Biochemist: The target is a ubiquitin-like protein from Gelria sp. Kuro-4: MDKRSVNVKFLGEFRDLAGTEQMMVVLESRHTLRDLIHQLCKCVPMLQTLLLKPREEGLAPFSMILNGKEVYSLGDLSQIVPDGSEVTFFFWGVGG

The starting binder is a nanobody, numbered sequentially like the target: EVQLVESGGGLVQAGGSLRLSCVASGIGANLDYMAWYRQPPGNERDWVATILDDITVYADSVKGRFTVSRDNAKNTLYLQMNSLEPEDTATYYCWDEERGIWGQGTLVTVSS

Backbone model:
């Protein structure tokens, strides 16, 4: 039942679709990166496709920076997000 | 270990419907974050749909025709396919996003 507040920042296409550079998100259950993605999909429906649709072959998936450290592997979605964390969503350059 | 087994594939005429099942088993199995993919004969695997908790997104080619659902009591993910077309012919796979595992696949053939 512990709620956690996460400061989410958006760069590039994430910022454009979200209509803001940052927002506060509350995590209520497992407090993982997966839960953060789910909560963002609920709070900002415009981001659902960016977060949940696979990228075209040859392009890197979206990236996250959790408290200054980049996270983008599948196993990292189970990573716990500490209260007061900062998570930035972005795409590394275009290619491919 | 978690395993995914698809079923429900078969031969169906164009315009028909089919429901695929994906049963998850093993310690730690859940259906919270799953996807359906398909691989047409001789082609690459294409994304069909993703479900994350209560949120579902679909590929444009299947929107309005396919619906993803699940029954957590049965640990089963479903893909309801309506208004099937010959280009829907493929082996359909379920995918566990959190664990990175594929099912074995079930073949759907849509005849004209």

Structural biologist: Every structure and binding change here is predicted computationally, with no measurement to confirm it.

Biochemist: In the binder's CDR1, D32 forms a salt bridge with target R30, and Y33 rests on target L52. Does D32E/Y33N bind better or worse?

Structural biologist: Worse, by prediction. E32 keeps the bridge, but N33 only grazes target R34, which loses its bridge to binder D53. Removing the ring may cost hydrophobic contact, though the swaps aren't separated here.

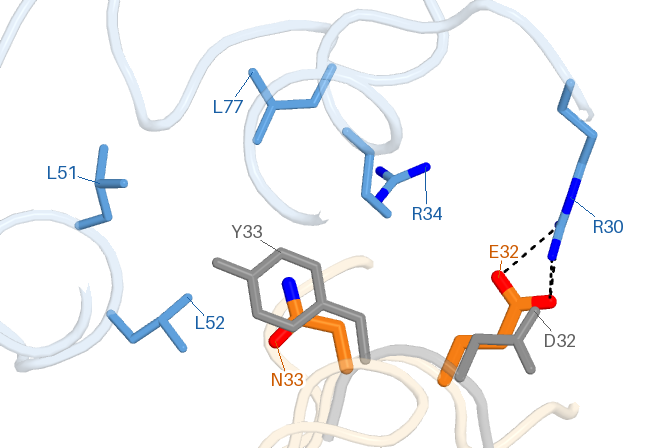
D32E/Y33N near target R30, R34 and L52, with old side chains gray, new ones orange and target residues blue. These views use one predicted model apiece and draw its polar contacts as dashes; the discussion ignores those that don't recur across predictions.

Biochemist: The binder's own L52, in CDR2, sits against target R34, I37, H38 and L52. Which way does L52S shift affinity?

Structural biologist: Downward, in the model. Serine hydrogen-bonds to H38 but no longer reaches R34 or I37, and the binder shifts position. It is probably too small and polar for this helical patch.

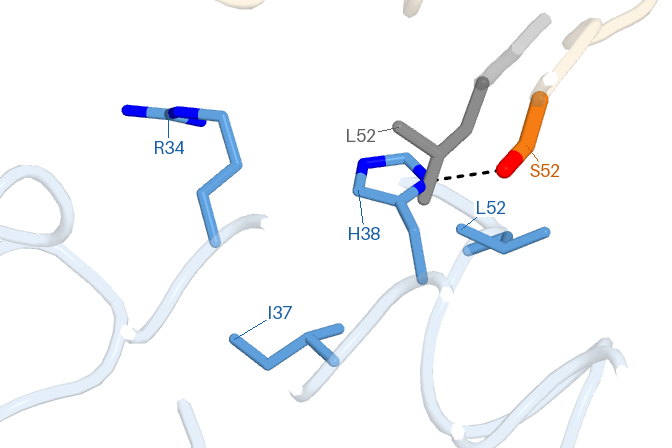
L52S with target R34, I37, H38 and L52.

Biochemist: In CDR2, D54 hydrogen-bonds to target H38 and pairs with K42, while I55 touches H38, C41 and Q48. How do you rate D54H/I55M?

Structural biologist: Strongly negative, most likely. No reliable binding arrangement emerges. Losing the charge opposite K42 is a plausible cause, but methionine could contribute.

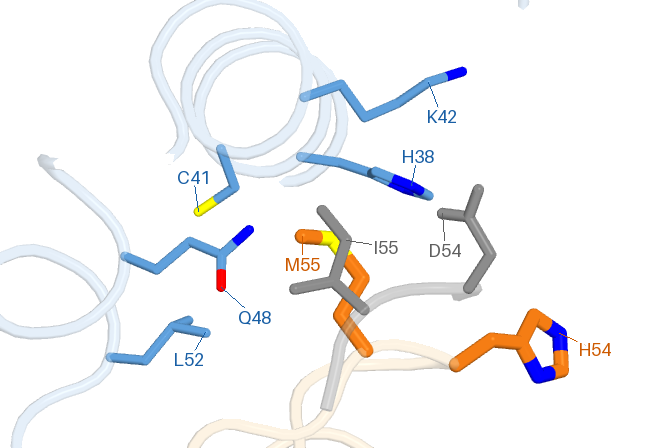
D54H/I55M with target H38, C41, K42 and Q48.

Biochemist: Y33 covers target L52, and CDR3's E98 lies along target R34 in a salt bridge. Would you keep Y33R/E98D?

Structural biologist: Drop it; predicted binding suffers badly, and the complex becomes uncertain. Arginine might be repelled by R34, and the shorter aspartate might not reach it.

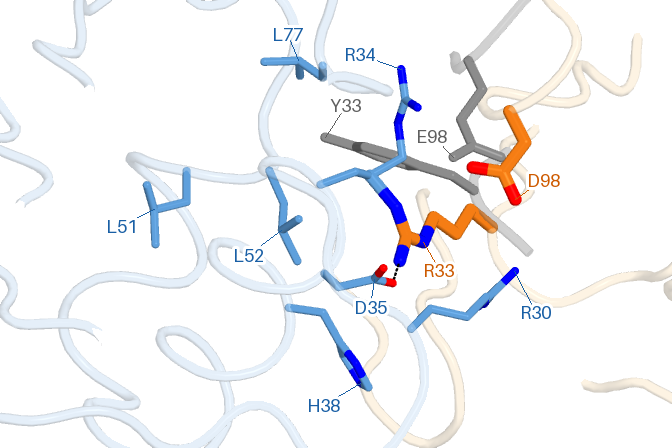
Y33R/E98D with target R34, L52 and L77.

Biochemist: V57 in CDR2 contacts target Q48 and L52. What do you expect from V57I?

Structural biologist: Probably stronger binding, so it becomes the baseline. Isoleucine touches target L52 and K53, while binder I55 loses Q48. The extra carbon may extend the nonpolar contact.

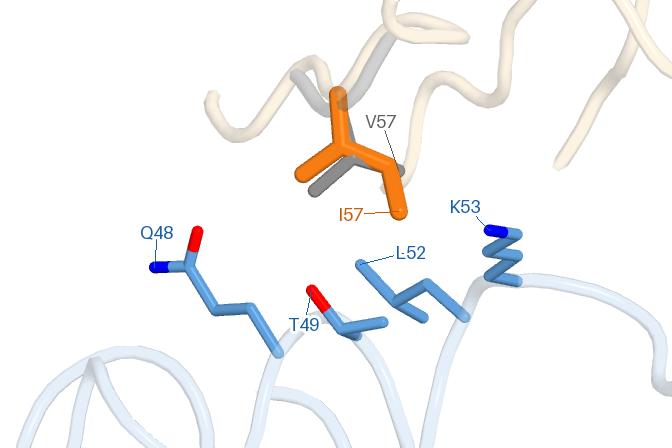
V57I with target Q48, L52 and K53.

Biochemist: CDR2's D53 bridges to target R34 and leans on H38; I55 now contacts H38, C41 and K42. Is D53E/I55T worth ordering?

Structural biologist: No, it is predicted to bind far worse, with no dependable placement. A longer acid might misalign the bridge, or threonine might be too polar.

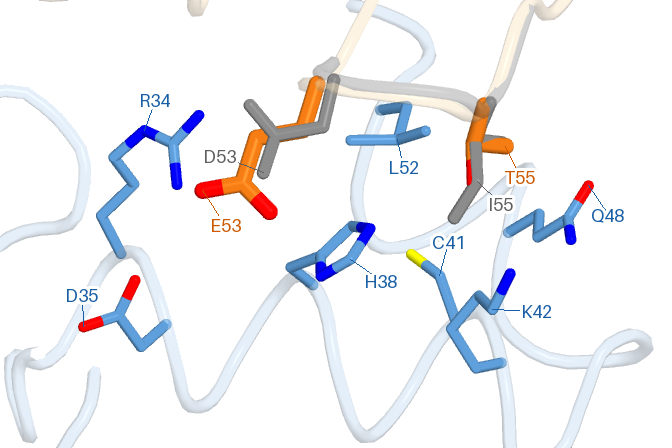
D53E/I55T overlaid on the baseline pose, with target R34, H38, C41 and K42.

Biochemist: Y33 now touches target L52 and L77, and I55 still meets H38, C41 and K42. Where does Y33W/I55N send affinity?

Structural biologist: Sharply downward, by prediction. Tryptophan keeps both leucines and adds target I37. Asparagine hydrogen-bonds to H38 but gives up isoleucine's packing, and binder D53 loses its R34 bridge. I suspect the polarity at 55, though the larger ring could also be responsible.

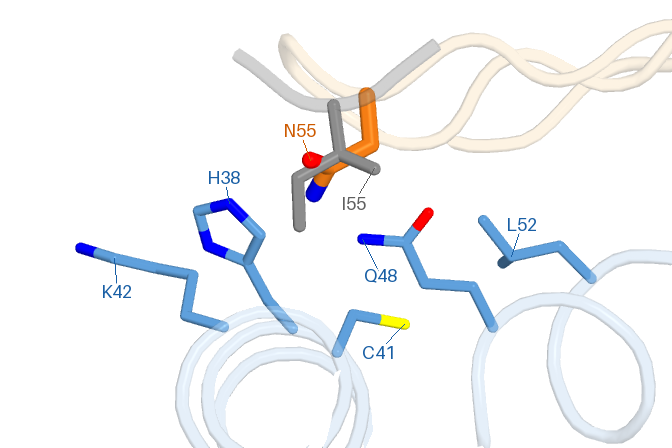
I55N with target H38, C41 and K42.

Biochemist: Binder L52 nestles among target R34, I37, H38 and L52. Is L52K positive, negative or null?

Structural biologist: Very negative, most likely; the model cannot settle on a complex. Lysine would bring positive charge into a largely nonpolar spot beside R34.

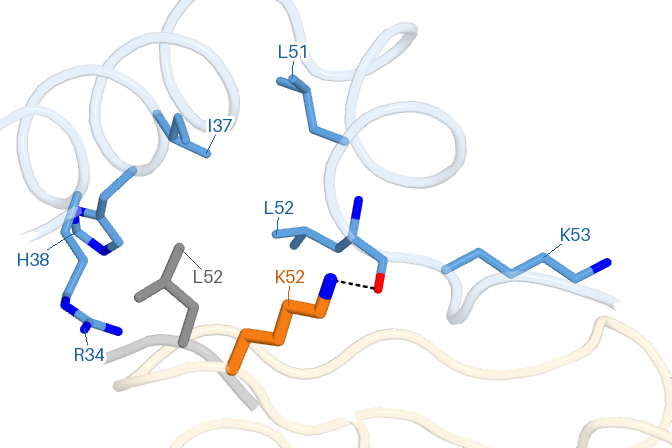
L52K with target R34, I37, H38 and L52.

Biochemist: In this baseline, D32 only brushes target R30 and R34. Keep or drop D32G?

Structural biologist: Either way; predicted binding hardly moves, so the baseline stands. Glycine just skims R34, suggesting the acid contributes little.

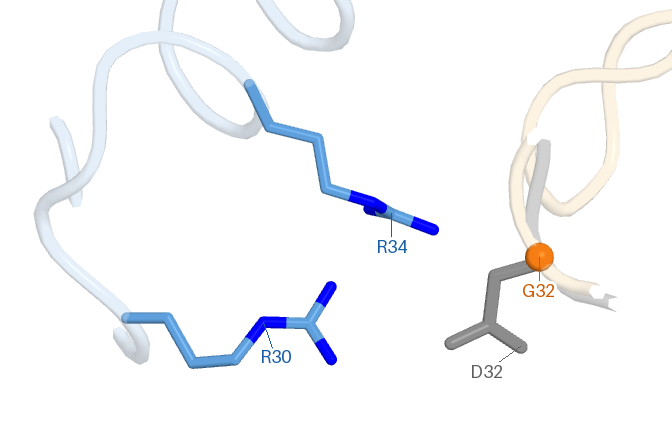
D32G with target R30 and R34.

Biochemist: What would L52V do, given that leucine's contacts with target R34, I37, H38 and L52?

Structural biologist: Probably weaken binding greatly, and no convincing complex forms. Valine is hydrophobic but shorter and branches nearer the backbone, so leucine's reach and shape seem to matter too.

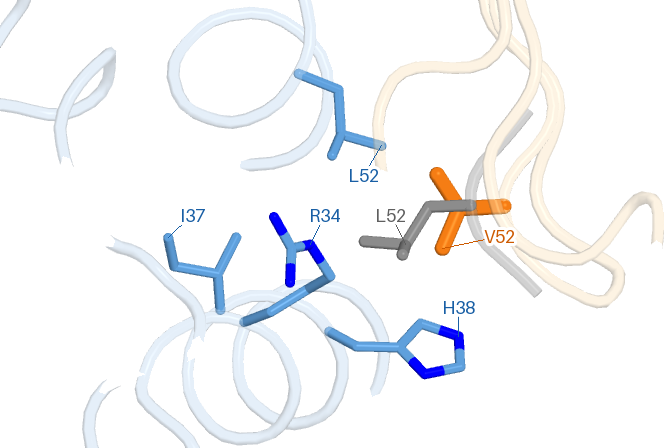
L52V with target R34, I37, H38 and L52.

Biochemist: D32 is at the fringe, by target R30 and R34, and CDR2's T56 has no consistent target contact. Does D32T/T56I beat the baseline?

Structural biologist: Yes, predicted binding improves, and both swaps carry forward. T32 merely grazes R34, I56 still has no stable contact, and binder D53 loses its R34 bridge. The contacts don't explain the gain.

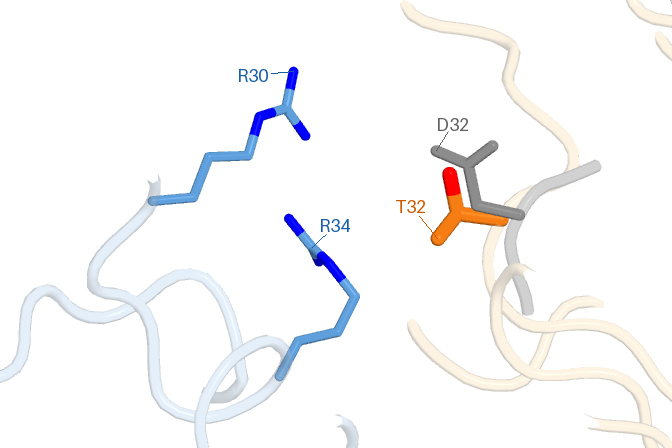
D32T with target R30 and R34.

Biochemist: I55 lies against target H38, C41 and K42, and E98 against R34, with a salt bridge. Which direction for I55V/E98M?

Structural biologist: Upward in predicted affinity, making this mutant the baseline. Valine contacts C41, K42 and Q48. Methionine keeps R34 and reaches target L77 and S78. Binder D53 regains its R34 bridge, and D54 now lies against K42. Broader packing may outweigh the lost charge, but neither swap can take sole credit.

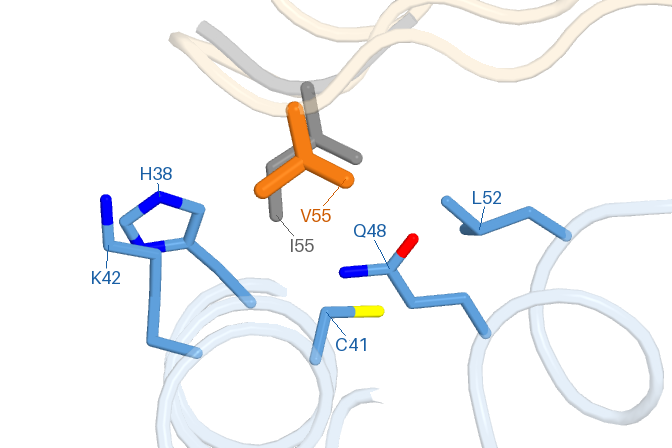
I55V with target H38, C41, K42 and Q48.

Biochemist: Binder L52 touches target R34, I37, H38 and L52, while D53 pairs with R34 and touches H38. Your rating for L52Y/D53W?

Structural biologist: Heavily negative, most likely. Tyrosine hydrogen-bonds to R34's backbone and keeps the other contacts; tryptophan meets target R30 and H38 but cannot form the bridge. Binder Y33 and M98 both lose target L77, and M98 loses S78. The bulky rings may push those loops away.

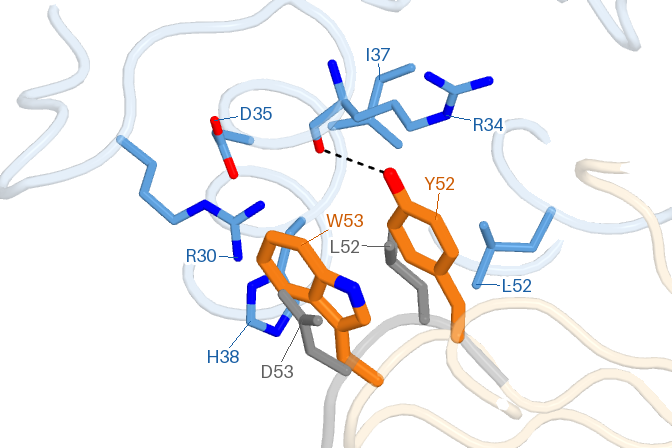
L52Y/D53W with target R30, R34, I37 and H38.

Biochemist: D54 hydrogen-bonds to target H38 and lies against K42 in a salt bridge. Would you keep D54Y?

Structural biologist: Drop it; predicted binding falls steeply, with no trustworthy arrangement. This swap stands alone and, like the earlier histidine, removes the acid, suggesting that K42 favors a compact, negative partner.

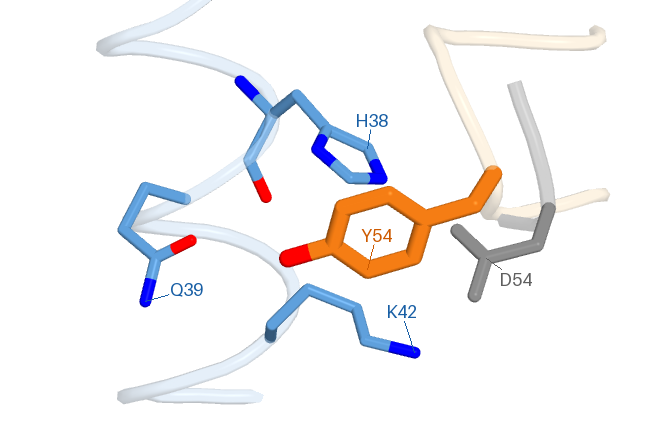
D54Y overlaid on the baseline pose, with target H38, Q39 and K42.

Biochemist: Y33 rests on target L52 and L77, and CDR3's E97 scarcely reaches target L74. What should Y33K/E97Y do?

Structural biologist: Probably weaken binding severely; the binder's placement becomes uncertain. Lysine seems a poor replacement for a ring against leucines, though Y97's part is unknown.

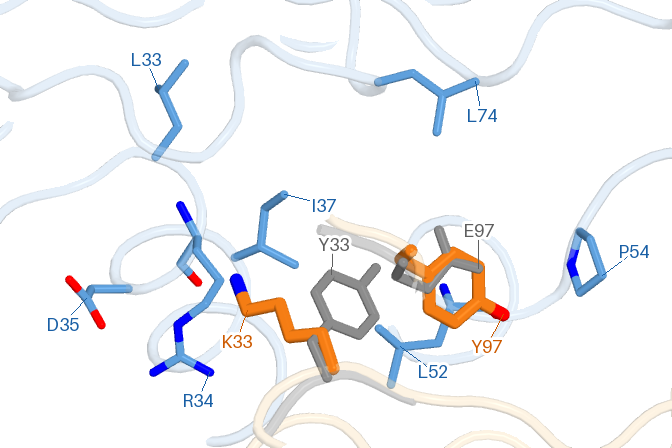
Y33K/E97Y overlaid on the baseline pose, with target R34, L52 and L74.

Biochemist: And Y33N alone, replacing that ring against target L52 and L77: better or worse?

Structural biologist: Far worse, by prediction, with no credible complex. This isolates position 33, where a small polar side chain apparently cannot cover the leucines.

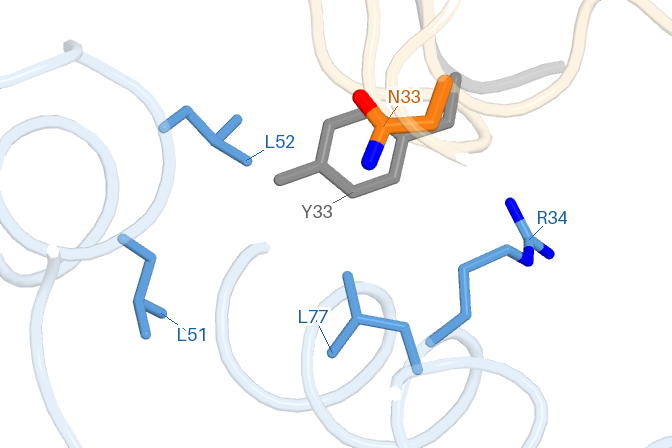
Y33N overlaid on the baseline pose, with target R34, L52 and L77.

Biochemist: Which design comes out best overall?

Structural biologist: D32T/I55V/T56I/V57I/E98M, predicted to bind far better than the start, with a confidently modelled interface: EVQLVESGGGLVQAGGSLRLSCVASGIGANLTYMAWYRQPPGNERDWVATILDDVIIYADSVKGRFTVSRDNAKNTLYLQMNSLEPEDTATYYCWDEMRGIWGQGTLVTVSS

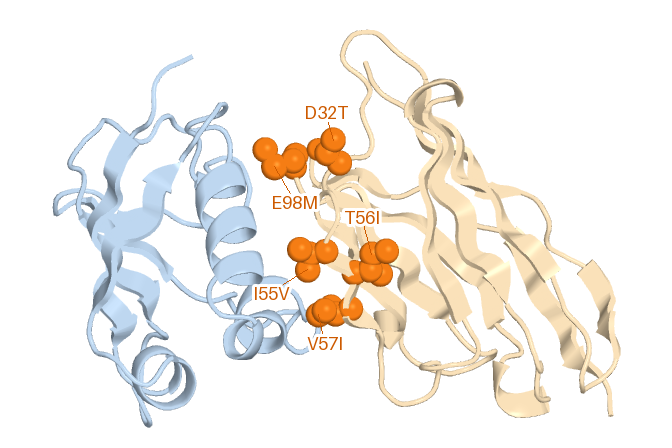
The final complex, target pale blue and binder pale orange, with side chains that differ from the start as orange spheres.

Biochemist: So what does this target want from a binder?

Structural biologist: The predictions favor a hydrophobic center with well-placed acids beside it. At the center, they favor leucine at binder 52, against target R34, I37, H38 and L52, and tyrosine at 33, over target L52 and L77. Among the acids, they favor aspartate at 54 for target H38 and K42. Aspartate at 53 faces R34, though it is never swapped alone and one improvement comes despite losing its bridge.

Around these, isoleucine is favored at binder 57, as is the combination of valine at 55 and methionine at 98. Position 32 appears tolerant. Binder T50 hydrogen-bonds to target L52's backbone, and framework Y37 and W47 rest on target P54, but those positions are untested.

The predictions argue against shortening or charging binder L52, replacing Y33 with a small polar or basic residue, and removing the acid at 54. Polar residues at 55 and paired aromatics at 52 and 53 also fare badly, although that evidence comes only from double mutants.